Biochemist: The target is an HTH domain-containing protein: MTGTDPTTDSADGALAAATADDPATGLRAVRSLRVLADRLETLQVGRARELGWSWQDIADALGVSRQAVHQKHHRRD

The starting antibody Fv is: VH: EVQLVESGGGLVKPGGSLKLSCAASGFTFDDYYMSWVRQTPEKRLEWVAMINQSGSDTYYPDSVKGRFTISRDNAKNTLYLQMSSLRSEDTAMYYCARDNELGASDYWGQGTLVTVSS VL: DIQMTQSPASQSASLGESVTITCLASQTVSSFLAWYQQKPGKSPQLLIYAASQLADGVPSRFSGSGSGTKFSFKISSLQAEDFVSYYCQQVLFLPYTFGGGTKLEIK

A model of the two together, with the target as the first chain:
């Protein structure tokens, strides 16, 4: 079965690897997920700013302080 | 225009060391993850190093981990690859690449050739 | 590590034809797949990212599709400059890995 068949595989390969019994495999997958999350945060913050969101609106959505979001992302604005 | 220009390639003996540089211009350098990708004489592509925007996190495949070190100087808009304990299988064209927010390398330099031979 | 199996390794075709190249991932990479073109003596150039998104300036005869483990890259109405090499790369799971490449040759 391929990973594109939703009736037999409901998990993303990186998510499945992150829950592996072998911690070396699991921790490498955790690193992959952290990179993905950082890239997607940058993407979505950029989109939100283009749509006129305030830094506070973005911070509320991310569950962090306005100062943290602004420090990390303001150069892209 | 976005430009990436690699330098520092050359001929080295096995066990030797070499430091590659990549001069970046035409974009805000410290906004981007950067990568090194190499191409072997057999034309296979291999991702060999990546660094986040600030330089605080680095990533390598097992084939080069412990021997290669990626770094960046954001004040000089320059990416580096320090290679040590070089082996014949490290012979390749080394490309500097800028990564987009979905992980694809959207701009590449012209490459610098590294030959590891007795 | 995720193995990317790219096929065919080599393909002959005529001007104006359409060709499809495939990449199979050993485990799901969702839609985090890129396609690159490489002309002889030049560096690779991004054509498709996120499986189906055309990079800026890339002609619309190029397209990509798929998600999970099976991905297709299609060139419609082949032009002379298209008879070069193509590579896929998965960019979800470290270490990032490329397919073995496909060389497209004019018949």
């Amino acid at each position: 079965m391929t990973g594109t068949d939703p009736t037999t595989d409901s998990a993303d390969g990186a998510l499945a690897a992150a829950t592996a019994d072998d911690p070396a495999t699991g921790l490498r997958a955790v690193r992959s997920l952290r990179v993905l999350a950082d890239r997607l945060e940058t993407l979505q913050v950029g989109r939100a700013r283009e749509l006129g969101w305030s830094w506070q609106d973005i911070a509320d959505a991310l569950g962090v302080s306005r100062q943290a979001v602004h420090q990390k992302h303001h150069r892209r604005d | 225009e976005v430009q990436l220009v690699e330098s520092g390639g050359g001929l080295v003996k096995p066990g030797g060391s070499l430091k590659l540089s990549c001069a970046a211009s035409g974009f805000t350098f410290d906004d981007y993850y950067m990568s090194w990708v190499r191409q072997t004489p057999e034309k296979r592509l291999e991702w060999v190093a990546m660094i986040n925007q600030s330089g605080s996190d680095t990533y390598y495949p097992d084939s080069v981990k412990g021997r290669f070190t990626i770094s960046r100087d954001n004040a000089k808009n320059t990416l580096y690859l320090q290679m040590s304990s070089l082996r014949s299988e490290d012979t390749a064209m080394y490309y500097c690449a800028r990564d987009n927010e979905l992980g694809a390398s959207d701009y590449w330099g012209q490459g610098t050739l590294v030959t590891v031979s007795s | 590590d995720i193995q990317m199996t790219q096929s065919p390794a080599s393909q002959s075709a005529s001007l104006g034809e359409s060709v499809t190249i495939t990449c199979l991932a050993s485990q799901t990479v969702s839609s985090f797949l890129a396609w690159y073109q490489q002309k002889p003596g030049k560096s690779p150039q991004l054509l498709i990212y996120a499986a189906s998104q055309l990079a800026d300036g890339v002609p619309s005869r190029f397209s990509g599709s798929g998600s999970g483990t099976k991905f297709s890259f299609k060139i419609s109405s082949l032009q002379a400059e298209d008879f070069v090499s193509y590579y896929c790369q998965q960019v979800l799971f470290l270490p990032y890995t490329f397919g073995g490449g496909t060389k497209l040759e004019i018949k």

Where do they meet?

Structural biologist: Mostly along a helical stretch of the target from Arg31 to Leu43, plus Arg75 and Arg76 near its end and a loop around Ala14. Every structure and outcome here is a computed prediction, not a laboratory measurement. Numbering is sequential along each chain, and VH or VL marks antibody residues. Each variant is compared with the parent, the best design so far.

Biochemist: What does VL Phe93Trp do?

Structural biologist: It is predicted to boost binding and becomes the parent. In CDR-L3, the phenylalanine rested on the target's Ala14 and Ala17. Tryptophan keeps Ala14 and reaches Ala29, Ser32 and Leu33, while VL Thr28 settles against Gly13. The larger ring probably covers this mostly nonpolar patch more fully.

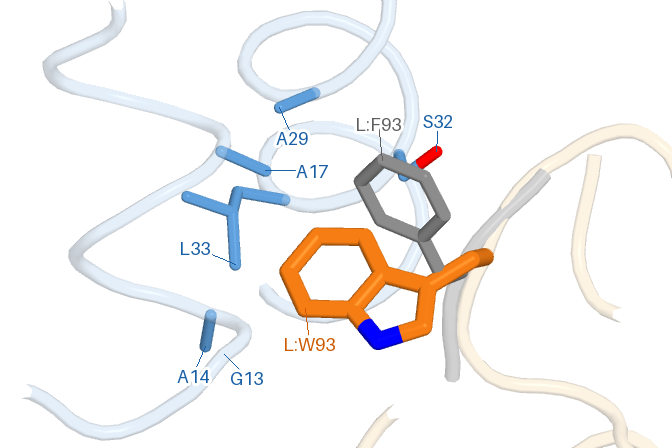
VL Phe93Trp, with the old side chain gray, the new one orange, and target residues including Ala14, Ala29, Ser32 and Leu33 blue. Only one of the repeated predictions is pictured each time, with dashes for its possible hydrogen bonds; the text goes by what most predictions agree on, which may be fewer bonds.

Biochemist: And VH Glu101Asn + VL Ser31Phe?

Structural biologist: Predicted affinity is lower. VH Glu101, in CDR-H3, lay against the target's Thr42 and Leu43, whereas asparagine only grazes Arg39 and Thr42. VL Phe31 finds the target's Pro6, but that may not repay the lost packing and negative charge.

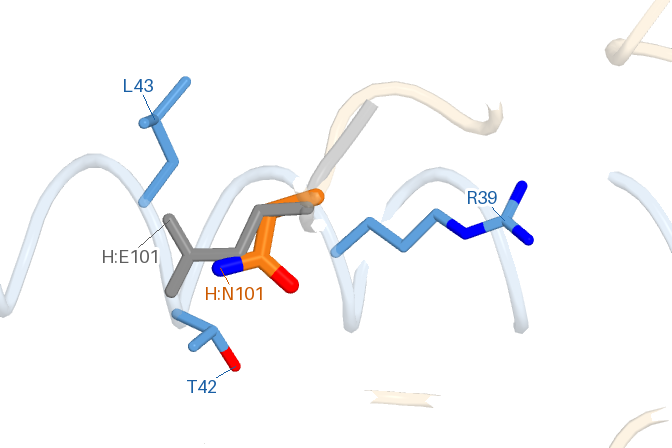
VH Glu101Asn with the target's Arg39, Thr42 and Leu43.

Biochemist: How about VH Met50Leu + Asn100Trp + Leu102Tyr + Gly103Pro?

Structural biologist: That is a poorer predicted binder, despite new hydrogen bonds from the VH Trp100 backbone to the target's Arg39 and from VH Tyr102 to Arg47. VH Leu50 loosens methionine's hold on Val35, VH Lys65 approaches the like-charged Arg31, and proline may constrain CDR-H3. No single cause stands out.

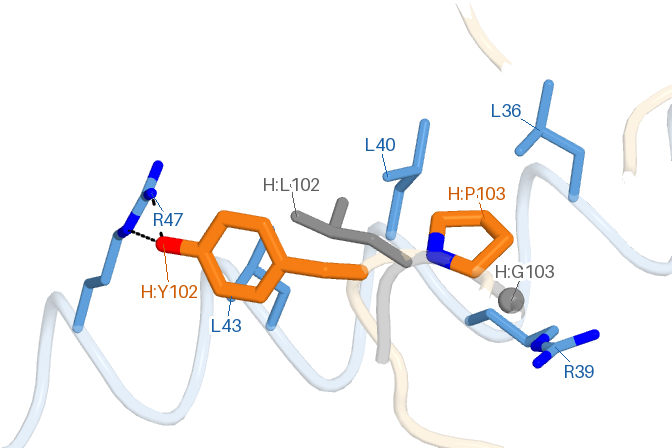
VH Leu102Tyr + Gly103Pro near the target's Arg39, Leu43 and Arg47.

Biochemist: What happens with VH Tyr59Thr + Asp99Leu + VL Thr28Asp + Tyr96Gln?

Structural biologist: Predicted affinity is far lower, and the complex cannot be placed reliably. In the parent, VH Tyr59 covers the target's Arg31 and Val35, while VL Tyr96 hydrogen-bonds to Arg39. Losing both rings and an acid near Arg39 could be responsible, but the effects are inseparable.

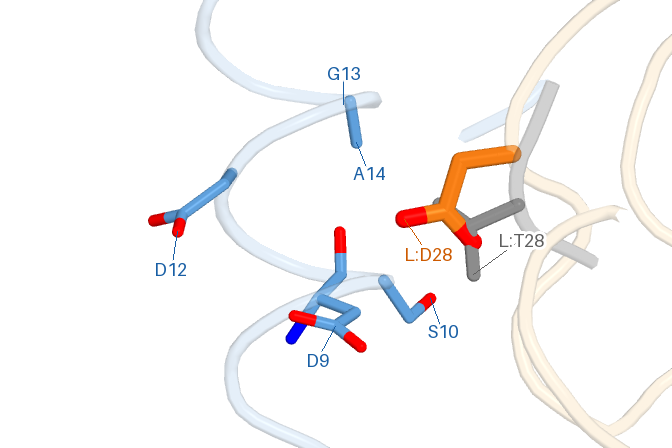
VL Thr28Asp beside the target's Asp12, Gly13 and Ala14.

Biochemist: What of VH Asp31Gly + Glu101Asp?

Structural biologist: This is a better predicted binder, and both substitutions carry forward. VH Asp101 keeps the packing on the target's Thr42 and Leu43 and forms a salt bridge with Arg76, which glutamate made in the starting design but not in the parent. In CDR-H1, VH Gly31 trades packing on Arg76 for a backbone hydrogen bond, and VH Tyr32 now leans on that arginine. Together, the shorter residues may accommodate it better.

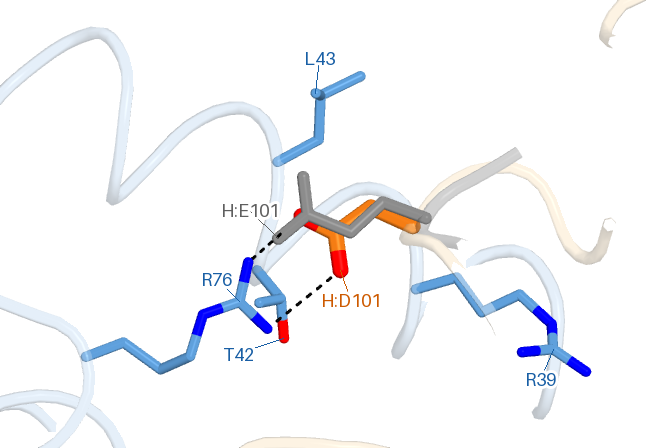
VH Glu101Asp with the target's Thr42, Leu43 and Arg76.

Biochemist: How does VH Tyr32Val + VL Leu94Tyr fare?

Structural biologist: The pair is predicted to diminish binding. Valine hardly reaches the target's Arg76, where the ring had rested. VL Tyr94 adds contact with Arg28 and a hydrogen bond to Arg31, but VL Tyr96 loses its bond to Arg39. The losses apparently outweigh the gains.

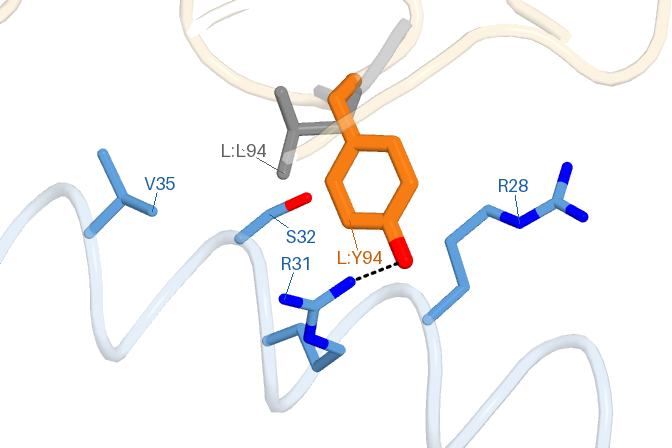
VL Leu94Tyr near the target's Arg28, Arg31 and Ser32.

Biochemist: And VH Leu102Val?

Structural biologist: Predicted affinity is essentially unchanged, so the parent stays. Both side chains merely brush the target's Arg39, Leu40 and Leu43, so trimming this one probably sacrifices little.

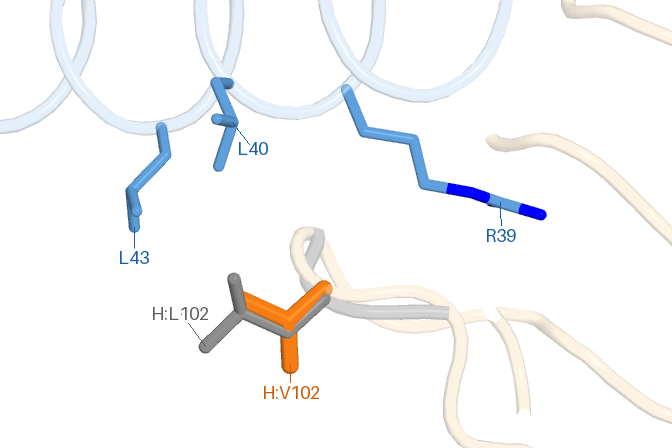
VH Leu102Val with the target's Arg39, Leu40 and Leu43.

Biochemist: What comes of VH Asp30Leu + VL Phe32Trp?

Structural biologist: Predicted binding holds level, and neither is kept. VH Leu30 still lies against the target's Arg75 but cannot form the salt bridge. VL Trp32, in CDR-L1, extends from Leu36 to Leu40. These changes may cancel, or both may matter little.

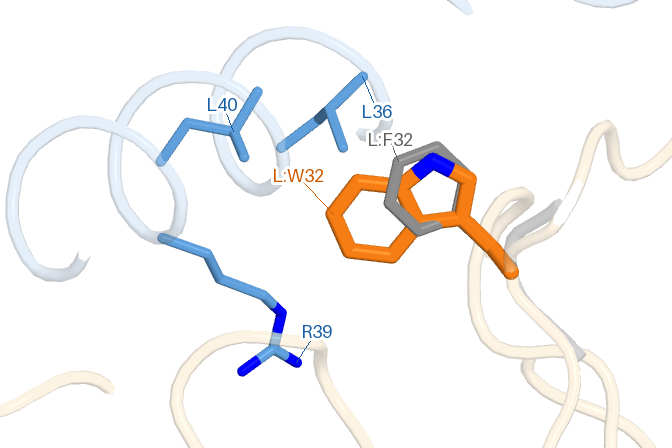
VL Phe32Trp beside the target's Leu36, Arg39 and Leu40.

Biochemist: Suppose we take VH Gly31Ala + Tyr33Asp?

Structural biologist: We get a poorer predicted binder. VH Ala31 preserves the backbone bond to the target's Arg76. VH Tyr33 had covered Val35, Asp38 and Arg39 and hydrogen-bonded to Asp38; aspartate offers only a salt bridge to Arg39. I suspect that cannot replace the ring, especially with the like-charged Asp38 nearby, though alanine may contribute too.

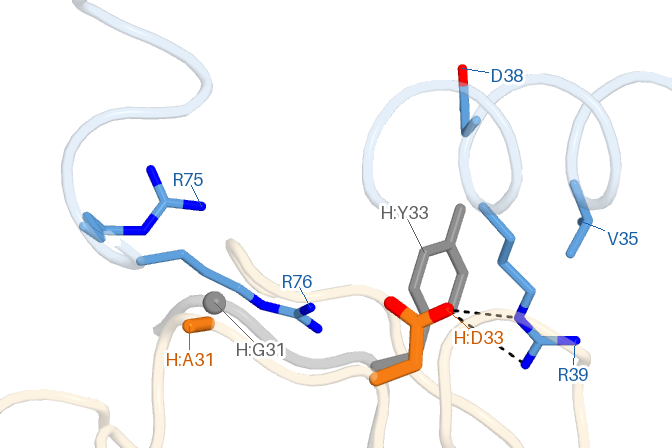
VH Gly31Ala + Tyr33Asp with the target's Val35, Asp38, Arg39 and Arg76.

Biochemist: What about VH Tyr32His + Tyr59Asn + Asn100Thr + VL Tyr96Phe?

Structural biologist: These are predicted to diminish binding. VH His32 still meets the target's Arg76, and VH Thr100 remains marginal. VH Asn59, in CDR-H2, hydrogen-bonds to Arg31 but gives up packing there and on Val35. VL Phe96 lacks the hydroxyl that bonded to Arg39. Either loss could explain it.

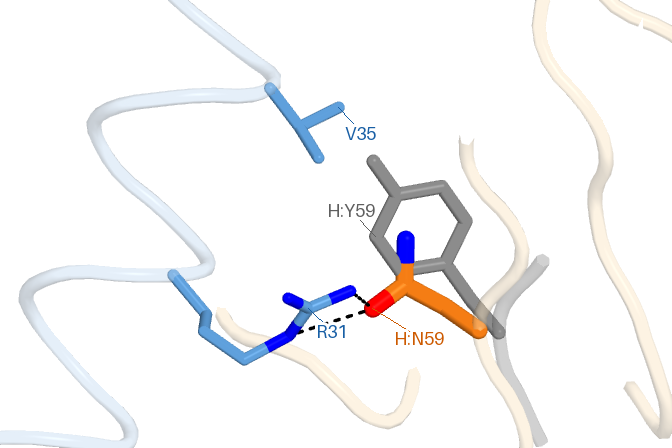
VH Tyr59Asn with the target's Arg31 and Val35.

Biochemist: And VH Thr58Asp + Asp101Ser + VL Ser30Thr + Phe32Val?

Structural biologist: That is a much poorer predicted binder. VH Asp58 retains the backbone bond to the target's Arg31, and VL Thr30 still skims Ser10. However, VH Ser101 loses Thr42 and the Arg76 salt bridge, and VL Val32 falls away from Leu36. The missing charge is a plausible cause, though not isolated here.

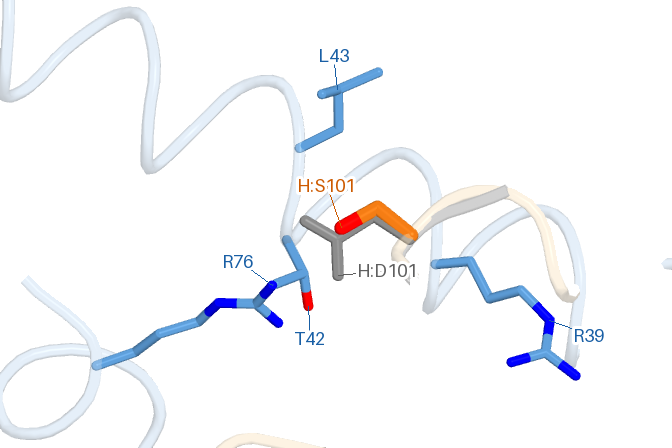
VH Asp101Ser near the target's Thr42, Leu43 and Arg76.

Biochemist: Where does VH Gly31Asp + Tyr32Phe + Asp101Asn + Gly103Asn land?

Structural biologist: Its predicted affinity is much lower. VH Asp31 keeps the backbone bond to the target's Arg76, but that arginine loses both the salt bridge from VH 101 and the ring contact from VH 32. VH Asn103 gains a hydrogen bond to Arg39 as VL Tyr96 loses its own. The weakened grip on Arg76 looks the likelier problem.

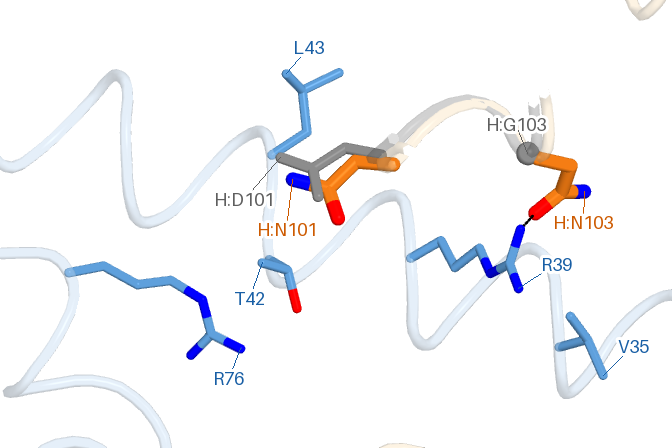
VH Asp101Asn + Gly103Asn with the target's Arg39, Thr42, Leu43 and Arg76.

Biochemist: What does VH Tyr32Phe + VL Phe32Ser give?

Structural biologist: About the same predicted affinity, so the parent stands. Here VH Phe32 stays on the target's Arg76, suggesting the hydroxyl is dispensable. VL Ser32 abandons Leu36 at no apparent cost, so that contact seems secondary.

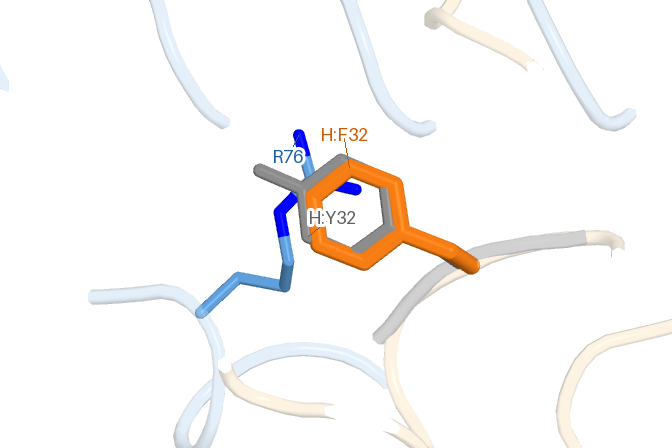
VH Tyr32Phe beside the target's Arg76.

Biochemist: How about VH Gly31Arg + Asp101Lys + Leu102Gly + Gly103Tyr?

Structural biologist: They are predicted to diminish binding sharply, leaving no trustworthy model of the complex to inspect. Positive charges replace the glycine and aspartate that held the target's Arg76, so repulsion is a reasonable guess. Moving bulk within CDR-H3 could also hurt.

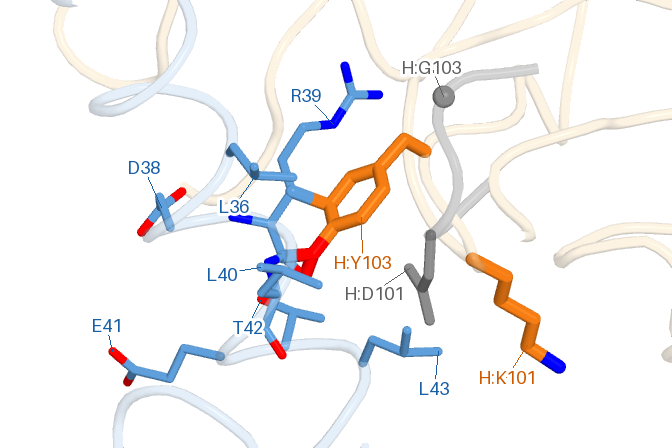
VH Asp101Lys + Gly103Tyr with target residues including Arg39, Thr42 and Leu43.

Biochemist: And VH Tyr59Phe?

Structural biologist: It makes no real difference to predicted binding and is not adopted. Phenylalanine covers the target's Arg31 and Val35 as tyrosine did, and VH Asp57 picks up a salt bridge to Arg31. The ring seems to matter more than its hydroxyl.

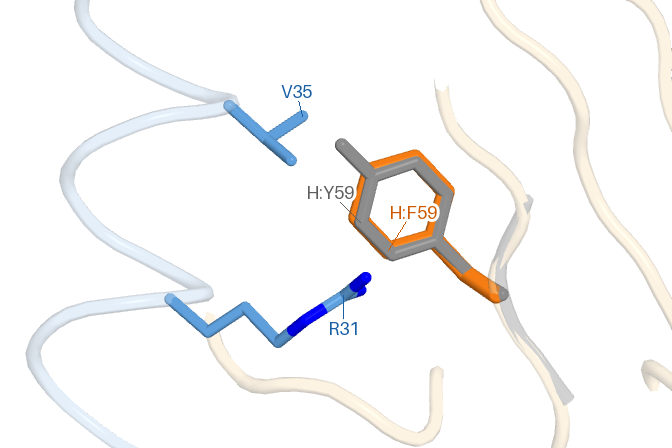
VH Tyr59Phe with the target's Arg31 and Val35.

Biochemist: What does VH Asp101Asn do alone?

Structural biologist: Predicted affinity is far lower. Asparagine is nearly the same size but neutral, and both the salt bridge to the target's Arg76 and the packing on Thr42 and Leu43 disappear. The charge probably anchors the loop, which fits every earlier variant that removed it.

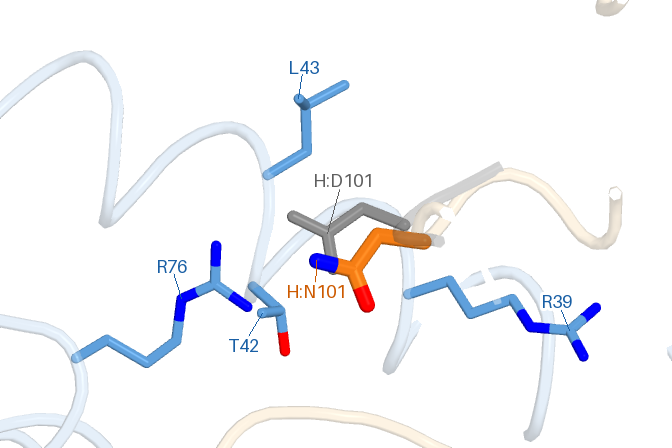
VH Asp101Asn near the target's Arg39, Thr42, Leu43 and Arg76.

Biochemist: And VH Gly31Asp + VL Trp93Leu?

Structural biologist: The result is a far poorer predicted binder. VL Leu93 keeps the target's Ala14 and Ala29 but loses Ala17, Ser32 and Leu33. VH Asp31 still engages Arg76, while VH Tyr33 slips off Arg39 and VH Asp101 off Thr42. An underfilled patch would fit the Phe93Trp result, but the aspartate may share the blame.

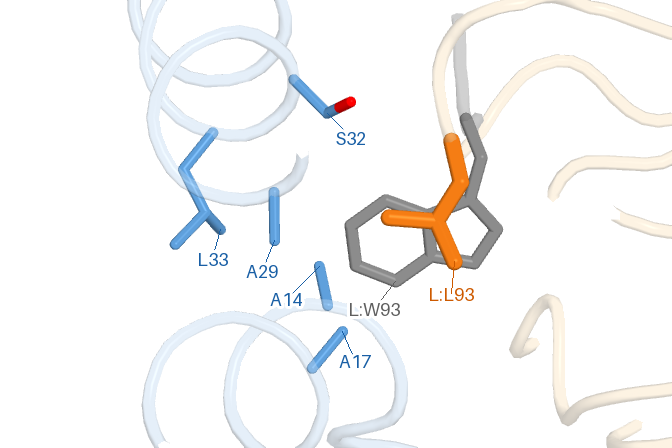
VL Trp93Leu with the target's Ala14, Ala17, Ala29, Ser32 and Leu33.

Biochemist: What about VH Asp30Ser + Ser54Asp + VL Thr28Asp + Phe32Tyr?

Structural biologist: The set is predicted to boost binding and becomes the parent. VL Asp28 keeps the target's Gly13 and adds packing and a hydrogen bond to the Ala14 backbone, while VH Asp99 closes onto Arg39. VL Tyr32 stays on Leu36, VH Asp54 has no lasting contact, and VH Ser30 gives up the Arg75 salt bridge. The new loop contact may help, but none can be credited separately. Thr28Asp also appeared in a much poorer predicted binder, so context matters.

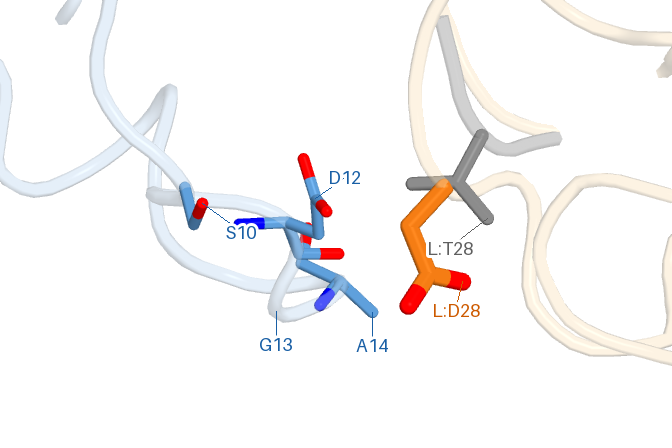
VL Thr28Asp beside the target's Ser10, Asp12, Gly13 and Ala14.

Biochemist: Which design is best overall?

Structural biologist: That one, with a confidently modelled interface and far higher predicted affinity than the start. It carries VH Asp30Ser + Asp31Gly + Ser54Asp + Glu101Asp + VL Thr28Asp + Phe32Tyr + Phe93Trp.

Its sequence is: VH: EVQLVESGGGLVKPGGSLKLSCAASGFTFSGYYMSWVRQTPEKRLEWVAMINQDGSDTYYPDSVKGRFTISRDNAKNTLYLQMSSLRSEDTAMYYCARDNDLGASDYWGQGTLVTVSS VL: DIQMTQSPASQSASLGESVTITCLASQDVSSYLAWYQQKPGKSPQLLIYAASQLADGVPSRFSGSGSGTKFSFKISSLQAEDFVSYYCQQVLWLPYTFGGGTKLEIK

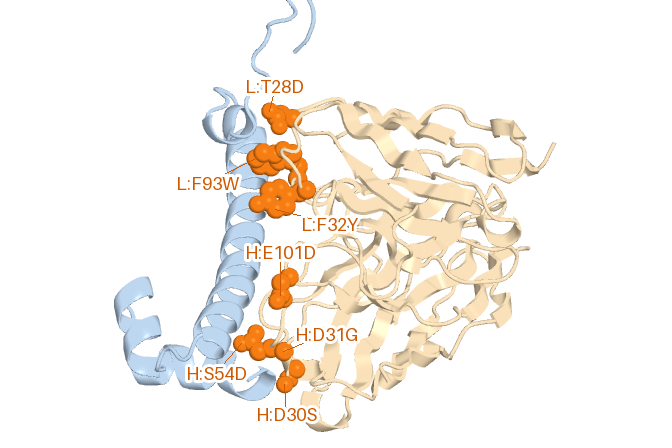
The whole final complex, with the target pale blue, the antibody pale orange, and side chains that differ from the start as orange spheres.

Biochemist: So what does this target want from a binder?

Structural biologist: The predictions most clearly favor an acid at VH 101, paired with the target's Arg76, and tryptophan at VL 93, covering Ala14, Ala29, Ser32 and Leu33. Evidence from combined substitutions supports glycine at VH 31 and a ring at VH 32 around Arg76, tyrosine at VH 33 over Val35 and Asp38, a ring at VH 59 on Arg31 and Val35, and tyrosine at VL 96 for Arg39. Aspartate at VL 28 may help hold the loop. VH 30 and VL 32 appear tolerant, and VH 102 accepts valine.

They argue against neutralizing VH 101, placing positive charges near the target's arginines, shrinking VL 93, or trading the central rings for small polar side chains, even when a new hydrogen bond or salt bridge appears.